# Designing a minibinder for PTS glucose transporter subunit IIA

The site on PTS glucose transporter subunit IIA from Niallia poses a problem of mixed chemistry. Methionine, phenylalanine, leucine and valine lie among histidines and charged residues. Covering nonpolar surface is favorable, but a polar group cut off from water needs a replacement partner, so a binder must balance the two.

Target sequence: MLFKRKSKSVELYAVGNGDLIDIKGVKDQVFSSKLMGEGFAVLPSDGNVFSPIEGDVVSIFNTKHAIGLRSKNGIEILVHMGLDTVELNGEGFELFISENEKVAAGQQIAKMDLDLIKSNGKQTDIIVVITNSSEIKELSIINLGDNVKNSQLVGQINL

Starting binder, 67 residues: ESPLEKFEKLAKKLQKVKPELIEDDEELEKLEEEVEEFVDEHKGYQELAEIFRFFLKKIKKKKKKKQ

Backbone model:
């Protein structure tokens, strides 16, 4: 059985306003060592969080700090808000989407209370990882190190 | 072996699962047992436990129900 790929790329957009960083710069080995897959992060200047792709919401963590998405090309993405923020048990996160909802790239999906998160000693990185990275050829990120605007094009996934 | 090393091995195993190819529930049940064992042994690692639950939820959603 031989599968032929129909799509050549999926575009990725900034999940928020802030500094775009390489996933390797995230201060958490689970993400920075790419144990969850290839990705990038935004160090946010405000708490508004936006979808990096067009697709579907496939899961929401019970503690609301992370959202799983899937593109029509089968790319699976985790948007993880903050570091160790599971420990907040849902405090500081407001979600604007539900499981099985369709989302547009750049649609607002959540809001983080950055002050509450920081007051609890947590980092606020918004992390984007491709959780099925074994199924892609390459992740290309542009403007690493730059300050970016929400929904700005920041990369692509080549299949 | 450290908790992070155990996490890495199990996470990679879960990431490589092709849910559409799982023919019976025994394979999924074994994966669930491995996750439960990790969580029981490492109760201070709540984030890793939630990541495993995320991977298992993805597998279950893609797997066609057979019972």

The binder meets the target with its first and third helices. Each design makes one or more changes to the incumbent, the best binder so far, and is compared with it. Every complex here is a computed model, and every binding outcome is a prediction rather than a measurement.

## Design 1

Q: What does Glu47His, in the binder's third helix, do?

A: The design ranks lower. Glu47 hydrogen-bonds to the target's His65 and His80 and rests against Val86. With histidine, the binder cannot be placed reliably. A rigid ring may fit this polar spot less well than a slender, flexible side chain.

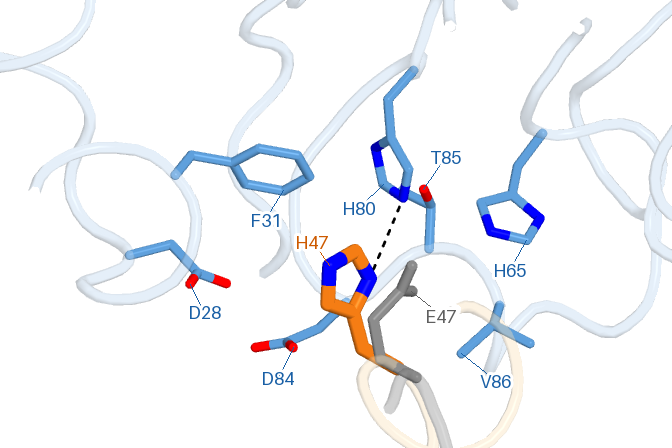
Glu47His near the target's His65, His80 and Val86, with the old side chain gray, the new one orange and target residues blue. Only one of the repeated predictions is pictured each time, with dashes for its possible hydrogen bonds; the description keeps to bonds found in a majority of the models.

## Design 2

Q: How do Leu4Ala and Gln15Asp in the first helix fare with Ile51Val in the third?

A: Predicted affinity falls. In the incumbent, Leu4 touches the target's Gln29 and Leu35, Gln15 hydrogen-bonds to its Met36 backbone, and Ile51 lies against Met36. Every replacement is shorter and may fall short of its partners, but no dependable pose shows which matters.

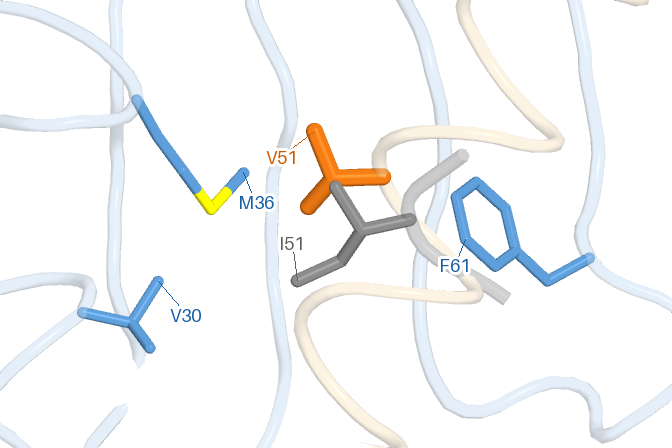
Ile51Val beside the target's Val30, Met36 and Phe61.

## Design 3

Q: What follows from Phe7Leu, Gln15Tyr and Leu48Gly?

A: This design is inferior by the score. The binder's Phe7 and Leu48 both cover the target's Val30, and Phe7 also reaches Leu35. Trimming them probably exposes this nonpolar patch, and glycine tends to destabilize helices. With an uncertain pose, neither effect can be separated from the tyrosine's.

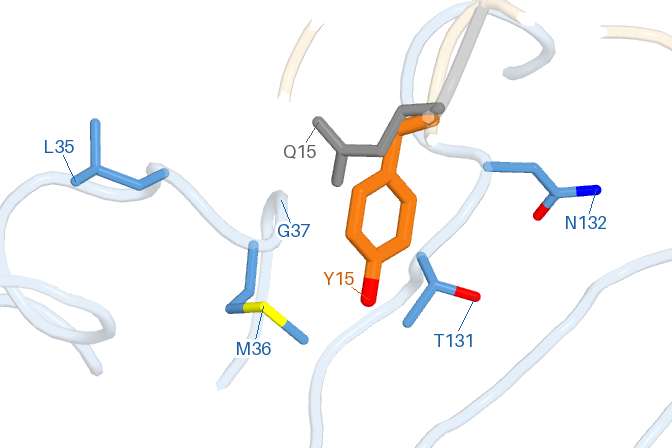
Gln15Tyr near the target's Met36 and Thr131, with the variant laid onto the earlier design's pose.

## Design 4

Q: And Gln15Tyr alone?

A: It is expected to be a weaker binder. Glutamine's amide hydrogen-bonds to the target's Met36 backbone, while the tyrosine variant finds no convincing position. Tyrosine can donate a hydrogen bond too, so the difficulty may lie in its bulk.

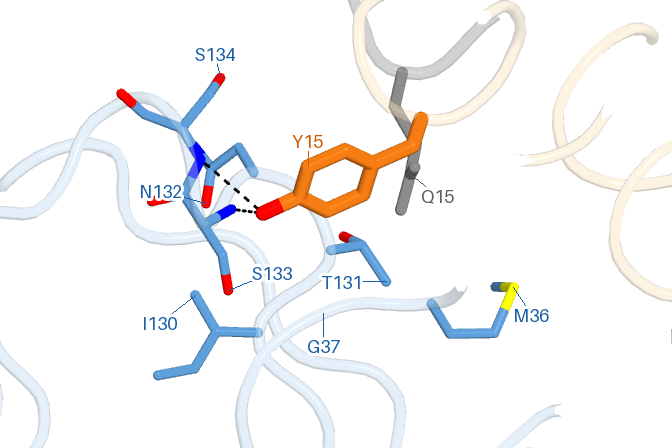
Gln15Tyr beside the target's Met36, Gly37 and Thr131.

## Design 5

Q: What happens with Lys58Leu, in the third helix?

A: Predicted affinity rises sharply, and this design becomes the incumbent. Lys58 forms a salt bridge with the target's Glu76 and a hydrogen bond with Thr131. Leucine gives these up and nestles against Val58 and Glu76 on the target's strands. Burying nonpolar surface plausibly pays more here than pairing charges that water already stabilizes. The gain comes even though binder Leu4 leaves target Leu35 and binder Lys61 loses its bond to the target's Val58 backbone.

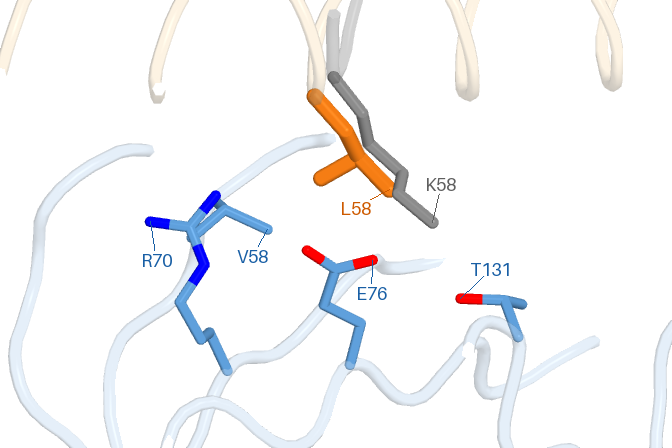
Lys58Leu among the target's Val58, Arg70, Glu76 and Thr131.

## Design 6

Q: How does Leu48Phe, in the same helix, compare?

A: It ranks lower. Leu48 sits against the target's Val30, which phenylalanine only grazes, and the binder's Lys61 loses its salt bridge to target Glu99. Shape appears to count for more than nonpolar size here.

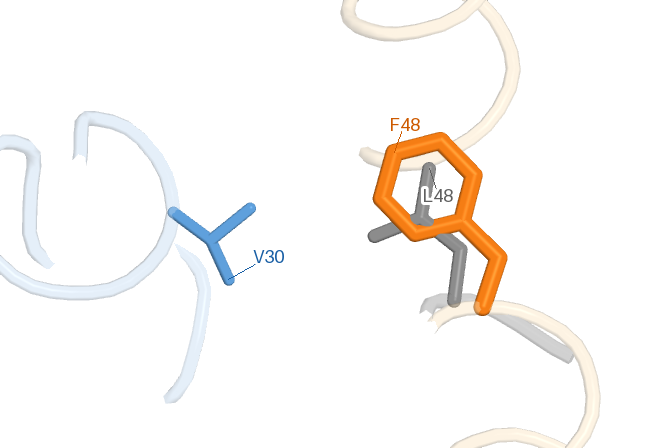
Leu48Phe next to the target's Val30.

## Design 7

Q: What comes of Glu47Asp, Phe54Asn and Lys57Val, all in the third helix?

A: The design is far inferior by the score. The changes shorten the acid that reaches the target's His65 and His80, remove the ring covering its Phe61 and Leu78, and eliminate a lysine paired with its Glu99. Any of these could contribute, and no trustworthy pose remains to distinguish them.

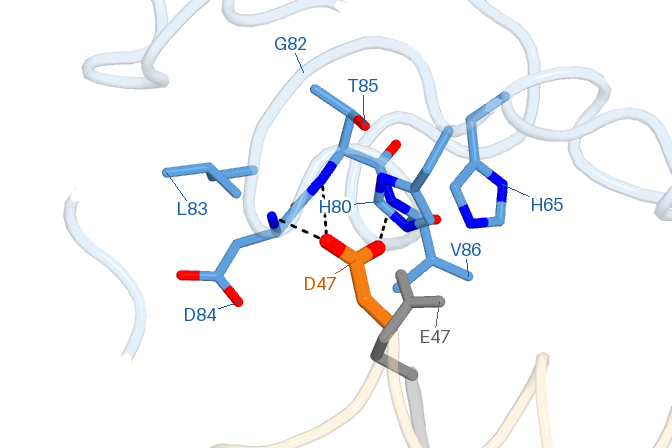
Glu47Asp near the target's His65, His80 and Asp84.

## Design 8

Q: Does Lys12Asn, in the first helix, make a difference?

A: Predicted affinity falls. Neither residue touches the target consistently, so contacts do not explain the result. One possibility is that asparagine, a poorer helix former, unsettles the binder itself.

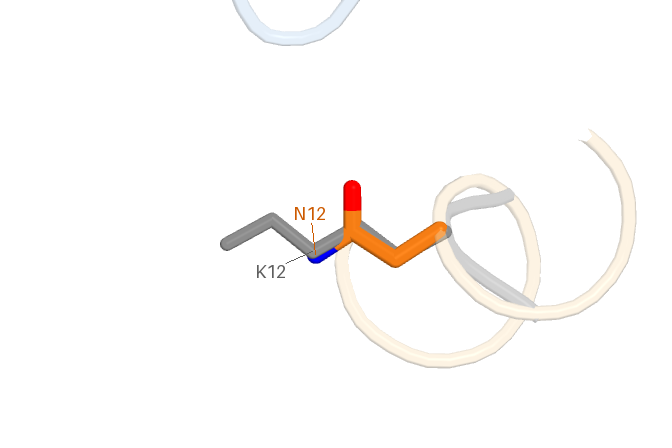
Lys12Asn, with no target residue close enough to be drawn.

## Design 9

Q: What is the effect of Ala11Ile in the first helix with Gln46Arg and Glu47Gln in the third?

A: The design ranks higher, and the new incumbent carries all three changes. Gln46 simply touches the target's Val86, whereas the longer arginine also lies along Glu87 and hydrogen-bonds to Asn89 and the Val86 backbone. Gln47 leaves the target's histidines and bonds to Asp28 and the Asp84 backbone. Ile11 brushes target Leu35, and binder Lys61 regains its backbone bond to target Val58. Adding a positive charge and removing a negative one plausibly suits this acidic region, though no single change can take the credit.

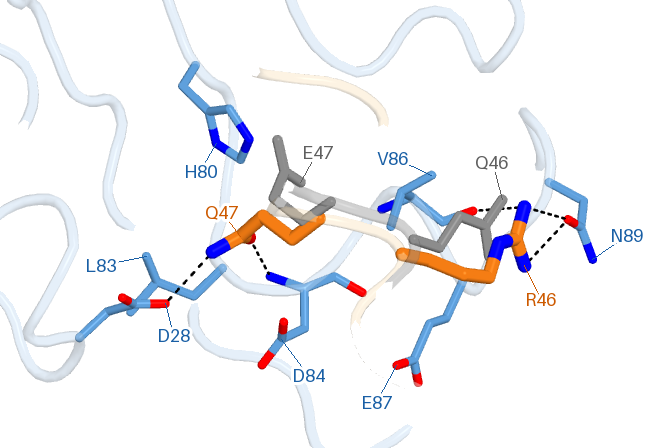
Gln46Arg and Glu47Gln facing the target's Asp28, Asp84, Val86, Glu87 and Asn89.

## Design 10

Q: Where do Glu50Lys, Phe54Ile and Leu58Met, along the third helix, lead?

A: A much weaker binder is expected. In the incumbent, Glu50 and Phe54 meet the target's Phe61, and Leu58 meets its Val58. The variant docks differently: Lys50 has no lasting partner, while Ile54 and Met58 merely skim the target's Leu35 and Gln29, respectively. Together, these positions seem to set the helix's placement.

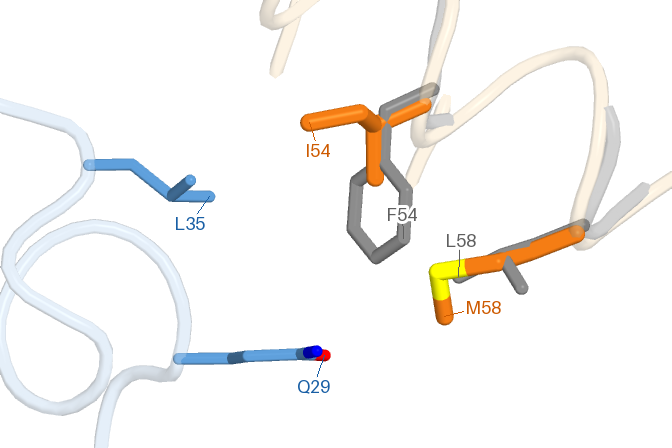
Phe54Ile and Leu58Met near the target's Gln29 and Leu35, with the old binder laid onto the new pose.

## Design 11

Q: How does the binder respond to Glu8Asn, Glu50Ile and Lys61Trp?

A: It ranks far lower. The outgoing Glu8 and Glu50 lean on the target's Leu35 and Phe61, showing that charged side chains can provide packing too. Lys61 bonds to the target's Glu99, Asn100 and Val58 backbone, a polar setting that may suit tryptophan poorly. The new pose is too uncertain to confirm this.

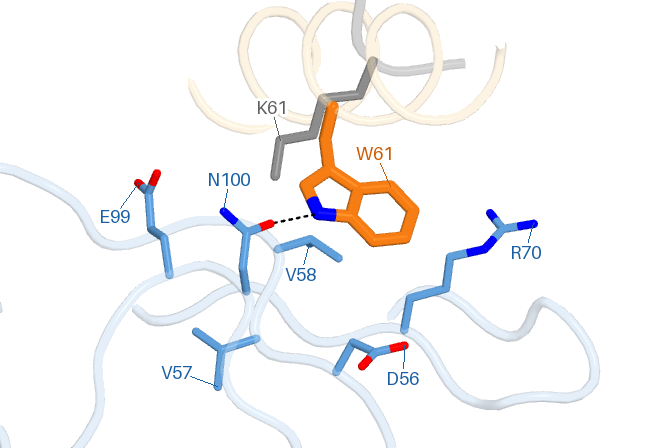
Lys61Trp near the target's Val58, Arg70, Glu99 and Asn100.

## Design 12

Q: What about Ile11Leu, Arg46Ala and Gln47Glu?

A: The result is inferior by the score. Ala46 still touches the target's Val86 but cannot make arginine's hydrogen bonds. Glu47 returns to the target's His65 and His80, and Leu11 lightly touches its Leu35 and Met36. The binder's Phe7, Gln15 and Leu48 each lose a contact as well. Recovering the histidine bonds apparently does not offset these losses.

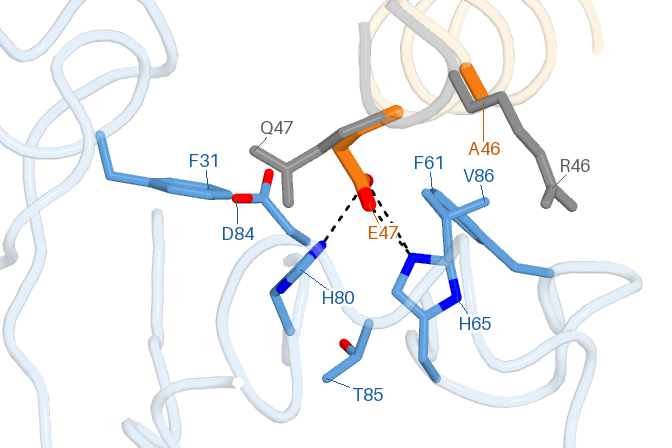
Arg46Ala and Gln47Glu beside the target's His65, His80, Asp84 and Val86.

## Design 13

Q: What does Phe54Asn do by itself?

A: Predicted affinity falls steeply. The binder's Phe54 spreads across the target's Ser59, Phe61, Gly68 and Leu78, where glycine's lack of a side chain leaves room for a ring. Small, polar asparagine yields no reliable pose. This suggests that Phe54 is an anchor, and its loss may be enough to account for design 7.

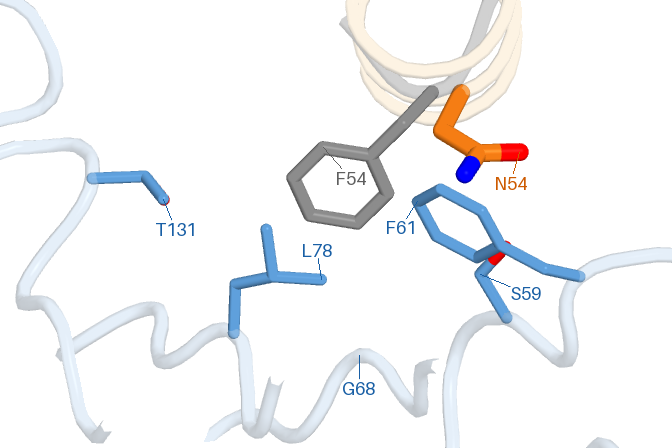
Phe54Asn by the target's Ser59, Phe61, Gly68 and Leu78, with the variant laid onto the earlier design's pose.

## Design 14

Q: How do Gln15Tyr, Glu50Gln and Phe55Leu perform together?

A: The design ranks much lower. Tyr15 keeps the bond to the target's Met36 backbone but loses the one Gln15 now makes to the Thr131 backbone. Leu55 also holds Met36 while losing phenylalanine's contact with Thr131. Gln50 retains target Phe61 and adds Val86, and binder Lys61 releases target Asn100. A looser hold around Thr131 is one possible cause.

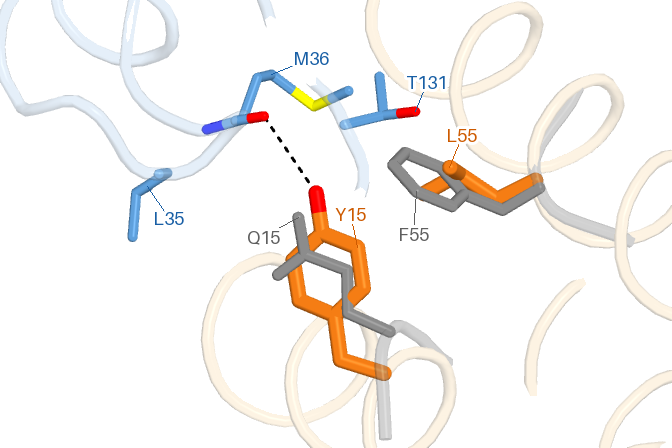
Gln15Tyr and Phe55Leu near the target's Leu35, Met36 and Thr131.

## Design 15

Q: What results from Gln15Arg, Arg46His and Leu58Tyr?

A: This is expected to be a far weaker binder. Larger residues replace Gln15, by the target's Met36, and Leu58, by its Val58, while histidine lacks arginine's reach toward target Asn89. Crowding and lost bonds are both plausible, but the model settles on no clear arrangement.

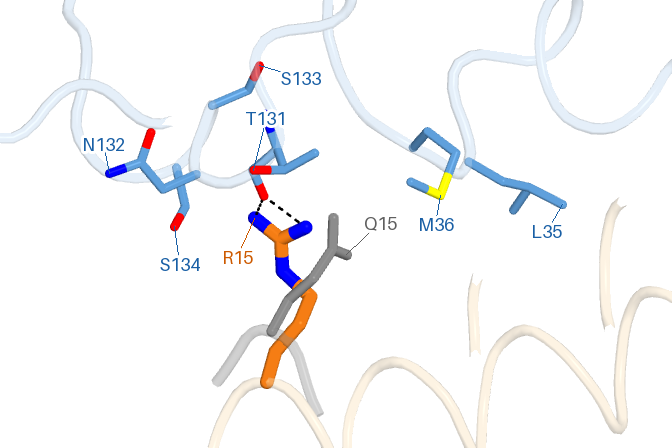
Gln15Arg beside the target's Met36, Thr131 and Asn132.

## Design 16

Q: What does Phe7Tyr, which adds a hydroxyl in the first helix, do?

A: Predicted affinity falls a long way. Phe7 covers the target's Val30 and Leu35, but tyrosine retains only a glancing contact with Leu35. Binder Ile11 settles against target Leu35 and Met36, and binder Glu50 gains target Val86, without making up the loss. The hydroxyl probably fits badly in these nonpolar surroundings.

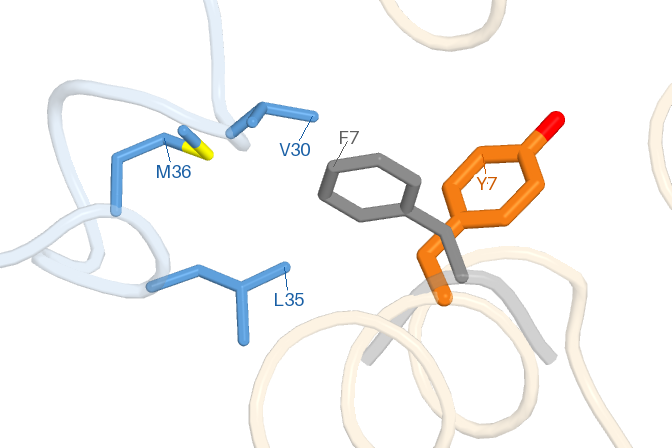
Phe7Tyr facing the target's Val30, Leu35 and Met36.

## Design 17

Q: How does the combination of Gln15His, Arg46Phe and Phe55Met fare?

A: By the score, it is greatly inferior. His15 bonds to the target's Thr131 backbone but no longer to Met36. Phe46 touches target Glu87 without any of arginine's hydrogen bonds, and Met55 keeps target Met36 but loses Thr131. The binder's Gln47 and Lys61 also shed contacts, although Glu50 gains one. The cost may be spread over several positions.

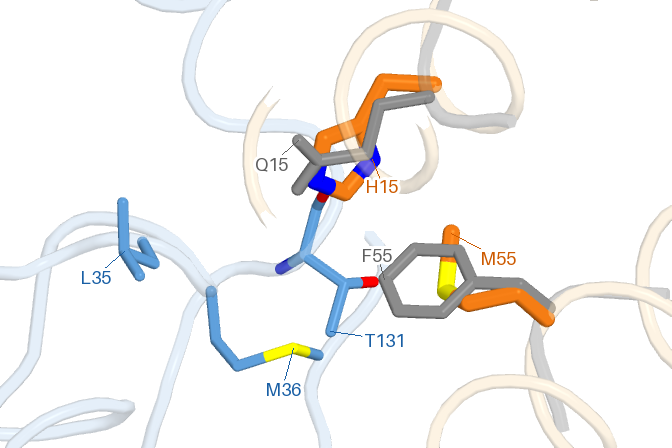
Gln15His and Phe55Met beside the target's Leu35, Met36 and Thr131.

## Design 18

Q: What happens when Val39Ile in the second helix joins Ile51Leu and Lys61Glu in the third?

A: The design is expected to be a stronger binder and becomes the incumbent. Glu61 trades lysine's bonds to the target's Glu99, Asn100 and Val58 backbone for a salt bridge with Arg70. Leu51 keeps isoleucine's contact with target Met36, and position 39 stays clear of the target. Binder Gln15 shifts its backbone bonding to target Leu35, Glu50 gains target Val86, and Lys62 comes near the like-charged target Arg70. The new charge pair may help, as may leucine's shape, but their effects cannot be separated.

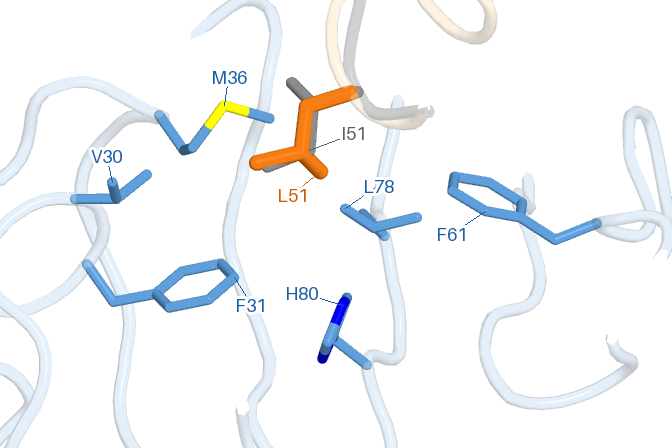
Ile51Leu among the target's Val30, Phe31, Met36, Phe61 and Leu78.

## What this target wants

Design 18 is the best overall, ranking far higher than the start with a confidently modeled interface. It carries Ala11Ile, Val39Ile, Gln46Arg, Glu47Gln, Ile51Leu, Lys58Leu and Lys61Glu.

Final sequence: ESPLEKFEKLIKKLQKVKPELIEDDEELEKLEEEVEEFIDEHKGYRQLAELFRFFLKLIKEKKKKKQ

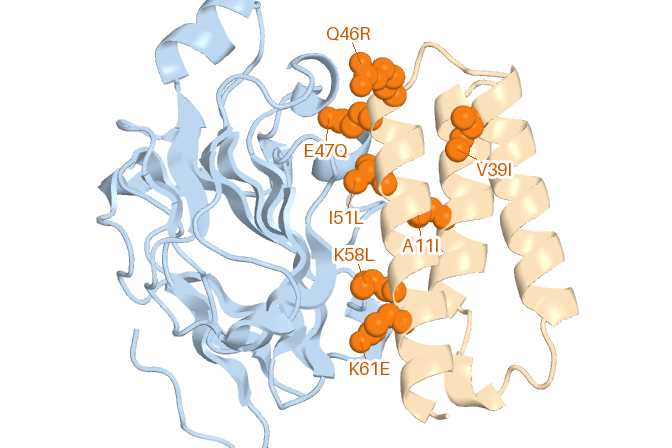
The final complex, with the target pale blue, the binder pale orange and side chains that differ from the start as orange spheres.

The predictions favor a closely fitted nonpolar center. Single changes support binder Phe54 over the target's Phe61 and Leu78, Phe7 over Val30 and Leu35, Leu48 against Val30, and Leu58 against Val58. The binder's Leu51 and Phe55 complete this surface at target Met36.

Around it, the models favor polar side chains with enough reach. Glutamine at binder position 15 bonds to the backbone of the target's Leu35–Met36 loop. With support only from combined changes, arginine at 46 suits target Glu87 and Asn89, glutamine at 47 suits Asp28 and Asp84, and glutamate at 61 suits Arg70. The binder's Lys57 and Lys62 pair with target Glu99 and Glu76, although Lys62 and Lys65 remain near the positive Arg70.

The predictions argue against a hydroxyl on the ring at binder position 7, a small polar residue at 54, and the rings tried at 15, 47 and 48. They also disfavor asparagine at 12, even without a steady target contact, and keeping lysine's salt bridge at 58 where leucine can pack instead.